The site on this SLH domain-containing protein from Candidatus Carbobacillus altaicus poses a mixed chemical problem. Its helices expose methionines and other greasy side chains alongside arginine, lysine and a loop aspartate, so a binder has to cover a nonpolar surface while accommodating the charges around it. All structures and binding effects here come from prediction, with nothing measured at the bench.

Target sequence: MSGTSPGFFRPNDQVTREQAAIMIARAMNLKLPATPDAARATLAKVFVDTNQMNVYALPAIAAVYKAGLMEGSPLDPNAKKTMYAFNPRASITRAEMAVILQKMMIQMKKLPKQ

Starting design, an 84-residue minibinder with three helices: MSEPQRELAAVLAALESSGVDVDPYADPFLRAFRIMFENEERRRQRGLSPEESEKEEDEDMEKVLEFLVKKGKKYLERRSRRSS

Folding the sequences together gives this model.
């Protein structure tokens, strides 16, 4: 009887892409835009879905994008110039996190030690 | 950079140089992220002052970084044992 009620336990151990951006920006001590509005203005030039990003995540998303640690998905992958979707609410898979981790490792070798 | 941030940077650089398969290391990052956001939700429910909330956020970040450093060092040790 214990813990078997249907729909009562949602295993939501997923990390969203915007949550990962916050953690990565903090862990790597990335420089953030001064305000969420500044971050949104920058991101809106590239991403169509900035209105789906939580306000508190905007500076971190801008920082990880500028650092090259997280990318968006092109709306038209065959076009030379296209807008992107960041998909801030999508869950990150283990494979996606591994790619980001590889980029983080490369970036840490490029950063000043002091 | 805080000391834990410097330690994580050093571990990440060492992992890159070692050529170890870091795919298993992604899982500790995701776990640490989930814990951090669960702790944020608990703080929100407790109604902490801005100063109290900031202090606990910093403490959580430090713990998360220390956890990731420890796990990364473990992966480096596996590489060393198998390589020698």
């Amino acid at each position: 009887m214990s813990g078997t009620s249907p729909g009562f336990f949602r295993p939501n151990d997923q990390v969203t892409r915007e949550q990962a951006a916050i953690m990565i920006a903090r862990a790597m001590n990335l420089k953030l835009p001064a305000t969420p509005d500044a971050a949104r203005a920058t991101l809106a030039k590239v991403f169509v879905d900035t209105n789906q990003m939580n306000v508190y995540a905007l500076p971190a998303i801008a920082a990880v994008y500028k650092a090259g640690l997280m990318e968006g998905s092109p709306l038209d992958p065959n076009a030379k110039k296209t807008m992107y979707a960041f998909n801030p609410r999508a869950s990150i898979t283990r494979a996606e996190m591994a790619v980001i981790l590889q980029k983080m490792m490369i970036q840490m070798k490029k950063l000043p030690k002091q | 950079m805080s000391e834990p941030q410097r330690e994580l940077a050093a571990v990440l650089a060492a992992l890159e140089s070692s050529g170890v398969d870091v795919d298993p290391y992604a899982d500790p990052f995701l776990r640490a992220f989930r814990i951090m956001f669960e702790n944020e939700e608990r703080r929100r429910q407790r109604g902490l002052s801005p100063e109290e909330s900031e202090k606990e956020e910093d403490e959580d970040m430090e713990k998360v970084l220390e956890f990731l450093v420890k796990k990364g060092k473990k992966y480096l040790e596996r590489r060393s044992r198998r390589s020698s």

Each round mutates the parent, meaning the best binder so far, and is judged against it.

## Round 1: Y25E/F33H

Y25E/F33H is predicted to destabilize the complex severely. Both positions are on binder helix 2, where Y25 rests against target L101 and F33 sits among target V15, A20, M23, I24 and M97. The variant has no reliable docked position. Putting a carboxylate and a polar ring against these nonpolar surfaces probably costs packing and solvation, though either mutation could dominate.

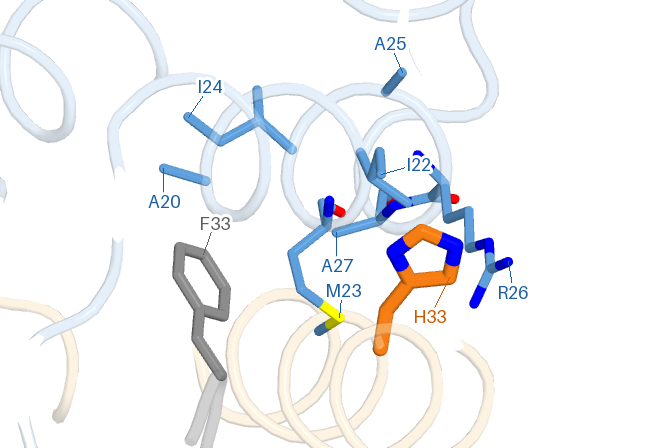
F33H laid onto the parent's pose near target A20, M23 and I24, with the old side chain gray, the new one orange and target residues blue. Dashes in these pictures mark polar contacts in a single prediction; the text follows the consensus of the predictions, so the two can differ.

## Round 2: Y25V/F29V

With Y25V/F29V, predicted binding is sharply reduced. The parent's F29, one turn along helix 2 from Y25, contacts target M97, L101 and M104, but the variant cannot be placed with confidence. Valine keeps both positions hydrophobic, which suggests that at least one also needs the reach of a larger side chain.

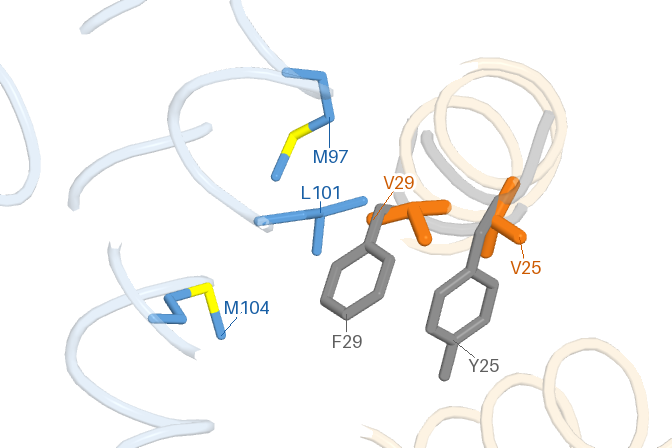
Y25V and F29V beside target M97, L101 and M104.

## Round 3: L12K/E16G

The L12K/E16G variant is predicted to bind far more weakly. On binder helix 1, L12 lies against target M104, M105 and M108, while E16 touches target M105 and forms a salt bridge with target K109. No dependable binding mode remains. Lysine brings charge to a methionine patch, and glycine removes the salt bridge and tends to loosen helices, so there are several plausible causes.

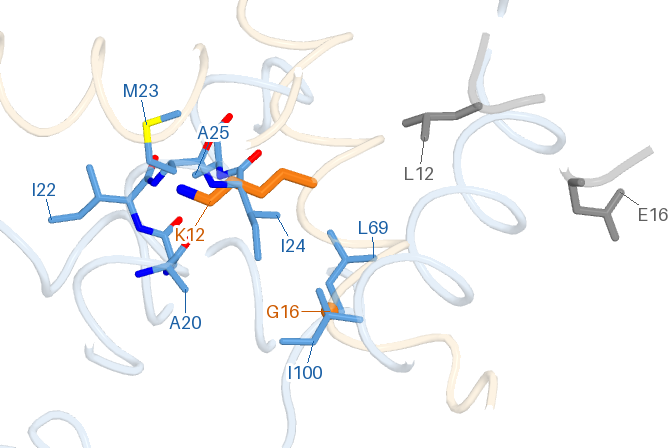
L12K and E16G laid onto the parent's pose, with target residues including M23, I24, L69 and I100.

## Round 4: V22A/L30N

V22A/L30N reduces predicted binding. In the parent's helix 2, V22 meets target L101 and M105, and L30 lies along target R94 and M97. The variant's placement is uncertain. Alanine offers less nonpolar surface and asparagine is polar, so the pair probably thins the hydrophobic coverage.

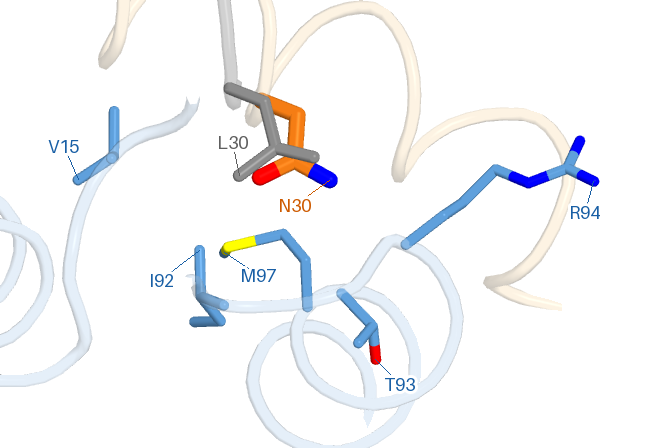
L30N with target V15, I92, T93, R94 and M97.

## Round 5: L15F/R34H

L15F/R34H is predicted to stabilize the complex. On binder helix 1, F15 touches target M105 as leucine did. On helix 2, R34 lay against target D13 and V15, whereas H34 contacts D13 and hydrogen bonds to its backbone. Elsewhere, binder S17 loses its hydrogen bond to target K109.

An aromatic ring may suit the methionine, or the compact histidine may fit the target loop better, but the two effects cannot be separated. Both mutations enter the parent.

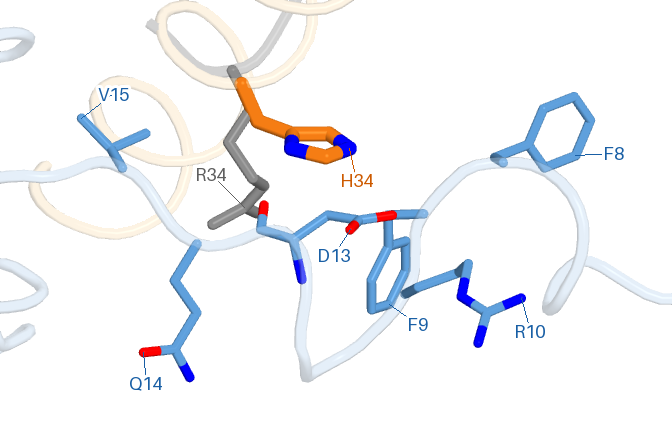
R34H beside target R10, D13, Q14 and V15.

## Round 6: Q5W

Predicted binding drops steeply with Q5W. Near the start of binder helix 1, Q5 hydrogen bonds to the backbone of target R26, and the tryptophan variant has no convincing docked arrangement. The likely explanation is that glutamine's length and flexible amide place a polar group where a bulky, rigid indole cannot.

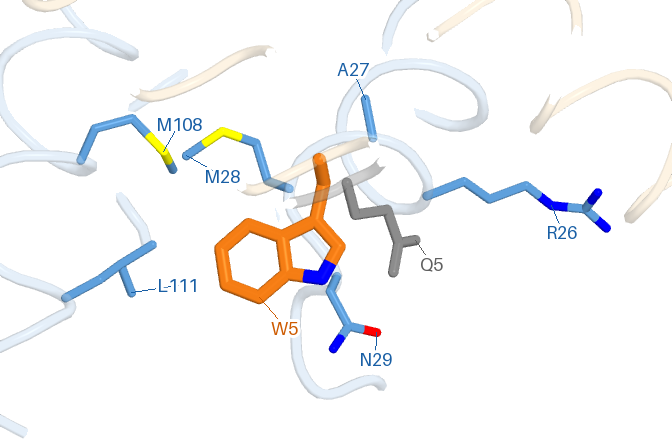
Q5W near target R26, A27, M28, N29 and M108.

## Round 7: Q5S/L30T

Q5S/L30T is predicted to destabilize the complex greatly. The parent's hydrogen bond from Q5 to target R26 and its L30 contacts with target R94 and M97 give way to an uncertain pose. Serine may be too short to reach the target backbone, and threonine is smaller and more polar than leucine, with less liking for helices. Either could account for the loss.

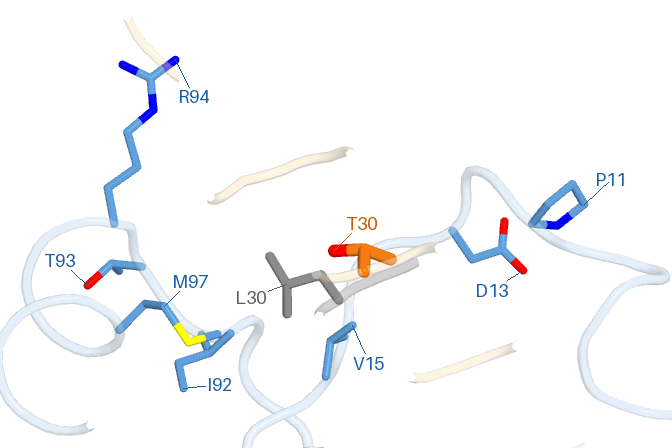
L30T among target D13, V15, I92, R94 and M97.

## Round 8: F29Q/L30K

With F29Q/L30K, the binder is predicted to bind much more weakly. These helix 2 neighbours both touch target M97 in the parent, with F29 extending to target L101 and M104, and L30 to target R94. The variant finds no trustworthy position. Both replacements are poor chemical matches for a greasy surface, and the lysine may also be repelled by target R94.

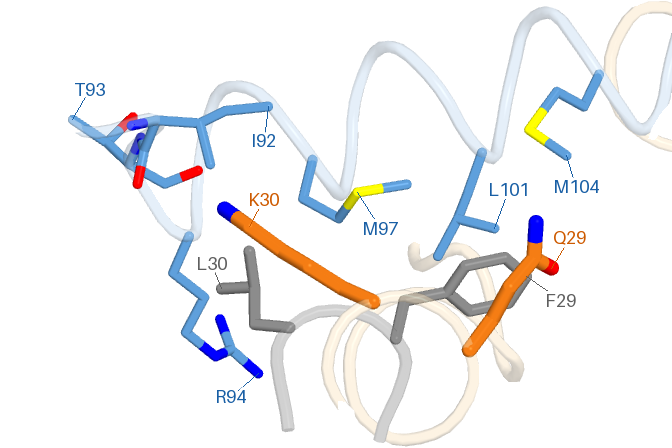
F29Q and L30K laid onto the parent's pose near target R94, M97, L101 and M104.

## Round 9: F29Y

F29Y causes a large reduction in predicted binding. Just one added hydroxyl turns a ring nestled against target M97, L101 and M104 into a variant with no reliable pose. That hydroxyl presumably lacks room or a hydrogen-bonding partner. The valine and glutamine variants, although they carried other mutations, also fit the idea of a position that needs phenylalanine's size and nonpolar character.

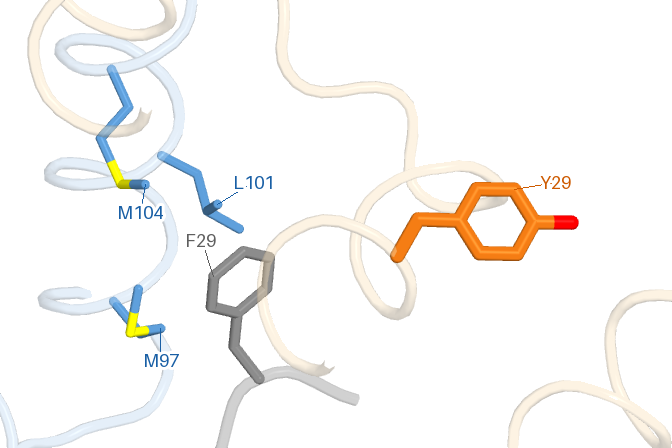
F29Y laid onto the parent's pose beside target M97, L101 and M104.

## Round 10: F15A/F33L

F15A/F33L is predicted to leave the complex far less stable. Binder F15 loses the ring that met target M105, and F33 loses the ring seated among target V15, A20, M23, I24 and M97. How the variant would dock is unclear. Leucine is hydrophobic but may not fill the space as a flat ring does, although trimming position 15 could matter just as much.

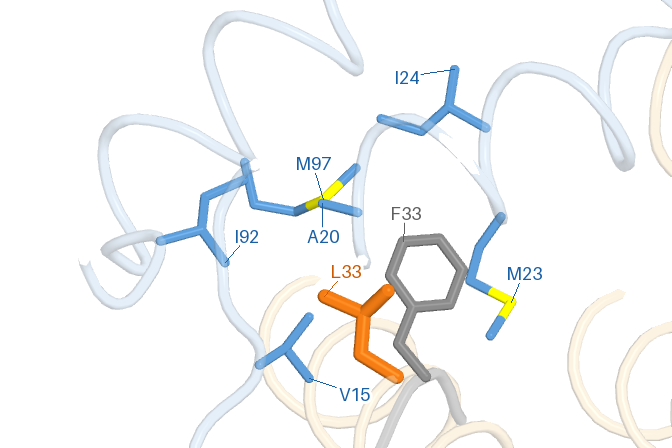
F33L laid onto the parent's pose among target V15, A20, M23, I24 and M97.

## Round 11: V22I/E54K

Predicted binding is improved by V22I/E54K. I22 keeps valine's contacts with target L101 and M105, and its extra carbon may fill that spot more snugly. Position 54, on binder helix 3, makes no persistent target contact as either glutamate or lysine, but nearby binder E57 gains a salt bridge with target R26.

The gain could come from packing, from an indirect effect of the charge reversal, or from both. The pair is carried forward.

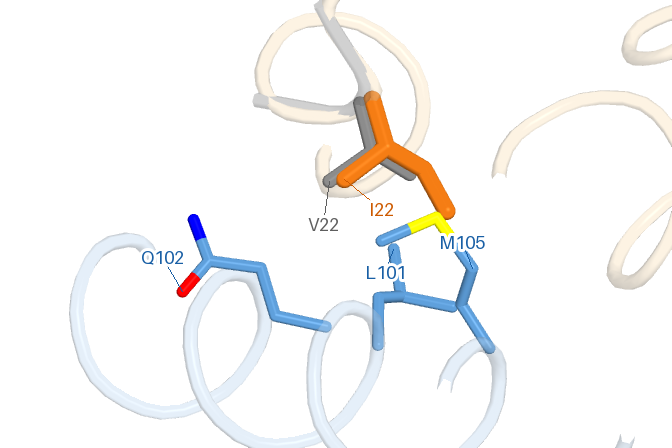
V22I next to target L101, Q102 and M105.

## Round 12: M1F/F37A

M1F/F37A leaves predicted binding essentially unchanged. At the binder's N-terminus, F1 touches target N29 just as methionine did. On helix 2, F37 lay against target Q19, while A37 only grazes target Q19 and M23. This ring seems to contribute little, unless the new one at position 1 compensates for it. The parent is retained.

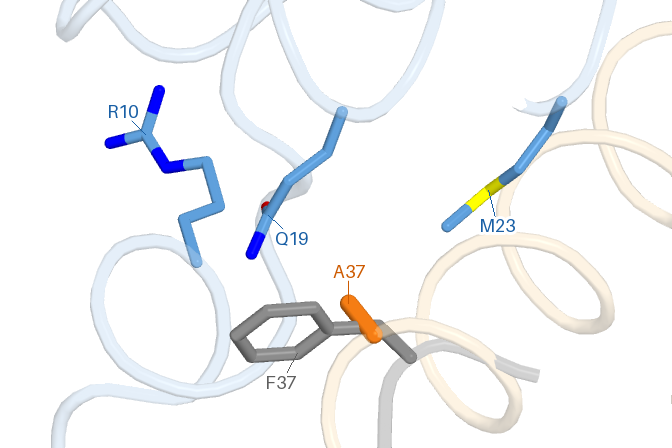
F37A near target R10, Q19 and M23.

## Round 13: V11A

V11A is predicted to bind far more weakly. V11, on binder helix 1, has no lasting contact with the target, yet the alanine variant cannot be docked with confidence. Interface contacts do not explain this. One possibility is that valine supports the binder's own fold and so helps position its neighbour L12.

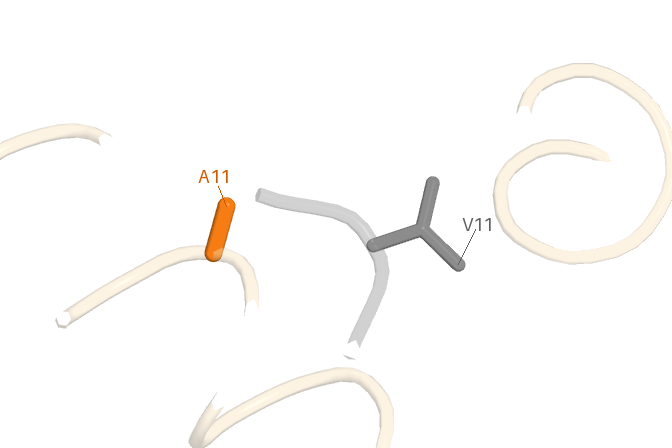
V11A laid onto the parent's pose, with no target residue close enough to draw.

## Round 14: E57D

E57D is predicted to stabilize the complex. On binder helix 3, E57 both leans against target R26 and forms a salt bridge with it, while D57 keeps only the salt bridge. The shorter side chain may hold its carboxylate at a better distance or give up less flexibility on pairing. This single mutation owns the improvement and joins the parent.

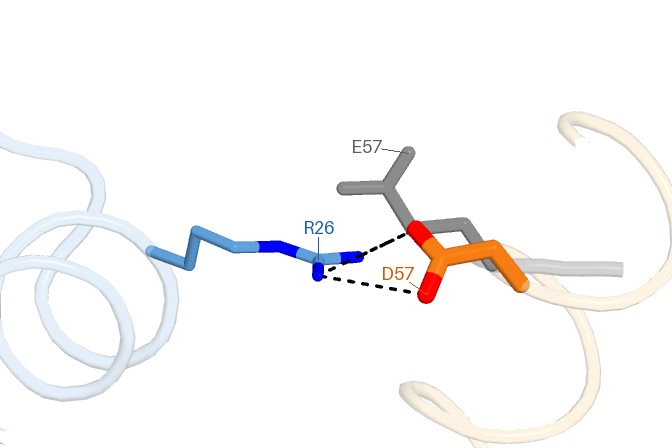
E57D beside target R26.

## Round 15: E62K/L76I

For E62K/L76I, predicted binding is about the same. Both positions are on binder helix 3, and neither engages the target consistently before or after mutation. That fits the neutral result, and neither change is kept.

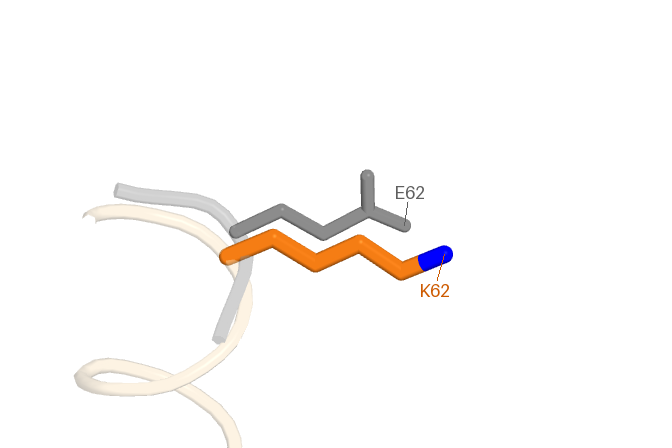
E62K, with no target residue near enough to be shown.

## Round 16: E3R

E3R makes no appreciable difference to predicted binding. Position 3, at the start of binder helix 1, has no stable target contact with either charge. The salt bridge between binder D23 and target R94 disappears in this variant, which suggests that the complex does not depend heavily on it. The parent stays as it is.

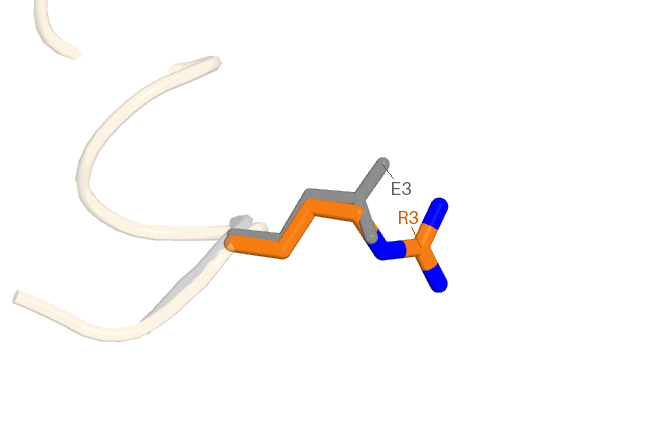
E3R, with no target residue within drawing range.

## Round 17: E62K

On its own, E62K leaves predicted binding practically unchanged. Neither glutamate nor lysine at this helix 3 position makes regular contact with the target. The result also argues against large opposing effects having cancelled in round 15. The mutation is not adopted.

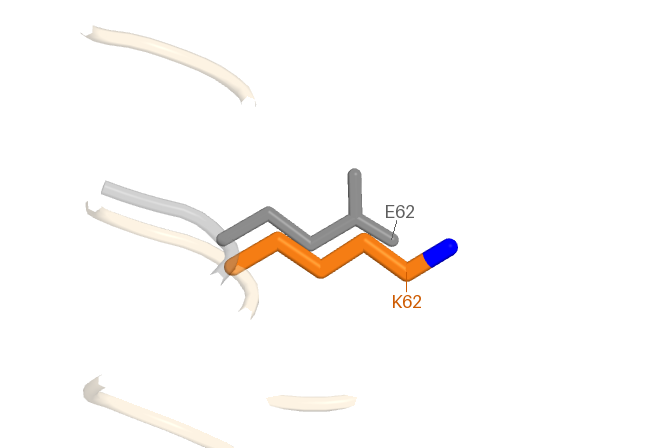
E62K as a single mutation, with no target residue close enough to appear.

## The resulting design and what this target wants

The best design comes from round 14 and carries L15F/V22I/R34H/E54K/E57D. It is predicted to bind much more tightly than the start, with a confidently modelled interface.

Final sequence: MSEPQRELAAVLAAFESSGVDIDPYADPFLRAFHIMFENEERRRQRGLSPEESKKEDDEDMEKVLEFLVKKGKKYLERRSRRSS

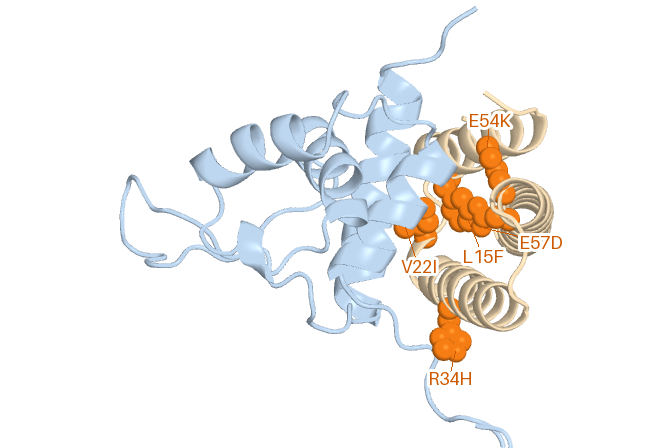
The whole final complex, with the target pale blue, the binder pale orange and the side chains that differ from the start as orange spheres.

The predictions favor a continuous hydrophobic face on binder helix 2: I22, Y25, F29, L30 and F33, covering target M23, I24, M97, L101, M104 and M105. Binder L12 extends it to target M108, while M61 and L65 on helix 3 cover target A27. The case for phenylalanine at 29 is the clearest, since even tyrosine alone is predicted to be very costly. Support for isoleucine at 22, aromatic rings at 25 and 33, and leucines at 12 and 30 comes from paired mutations.

Around that face, the predictions favor polar side chains of suitable length: binder Q5 for the backbone of target R26, D57 for its charge, and, less certainly, E16 for target K109. Binder F15 and H34 are favored only as a pair, and the final model shows neither a steady target contact for F15 nor the H34 hydrogen bond.

The changes to avoid are shrinking the central hydrophobic residues, making them polar or charged, putting tryptophan at 5, and trimming V11, which matters despite its lack of steady target contact. Binder positions 3 and 62 accept a charge reversal, and 1, 37 and 76 appear tolerant of the substitutions tried.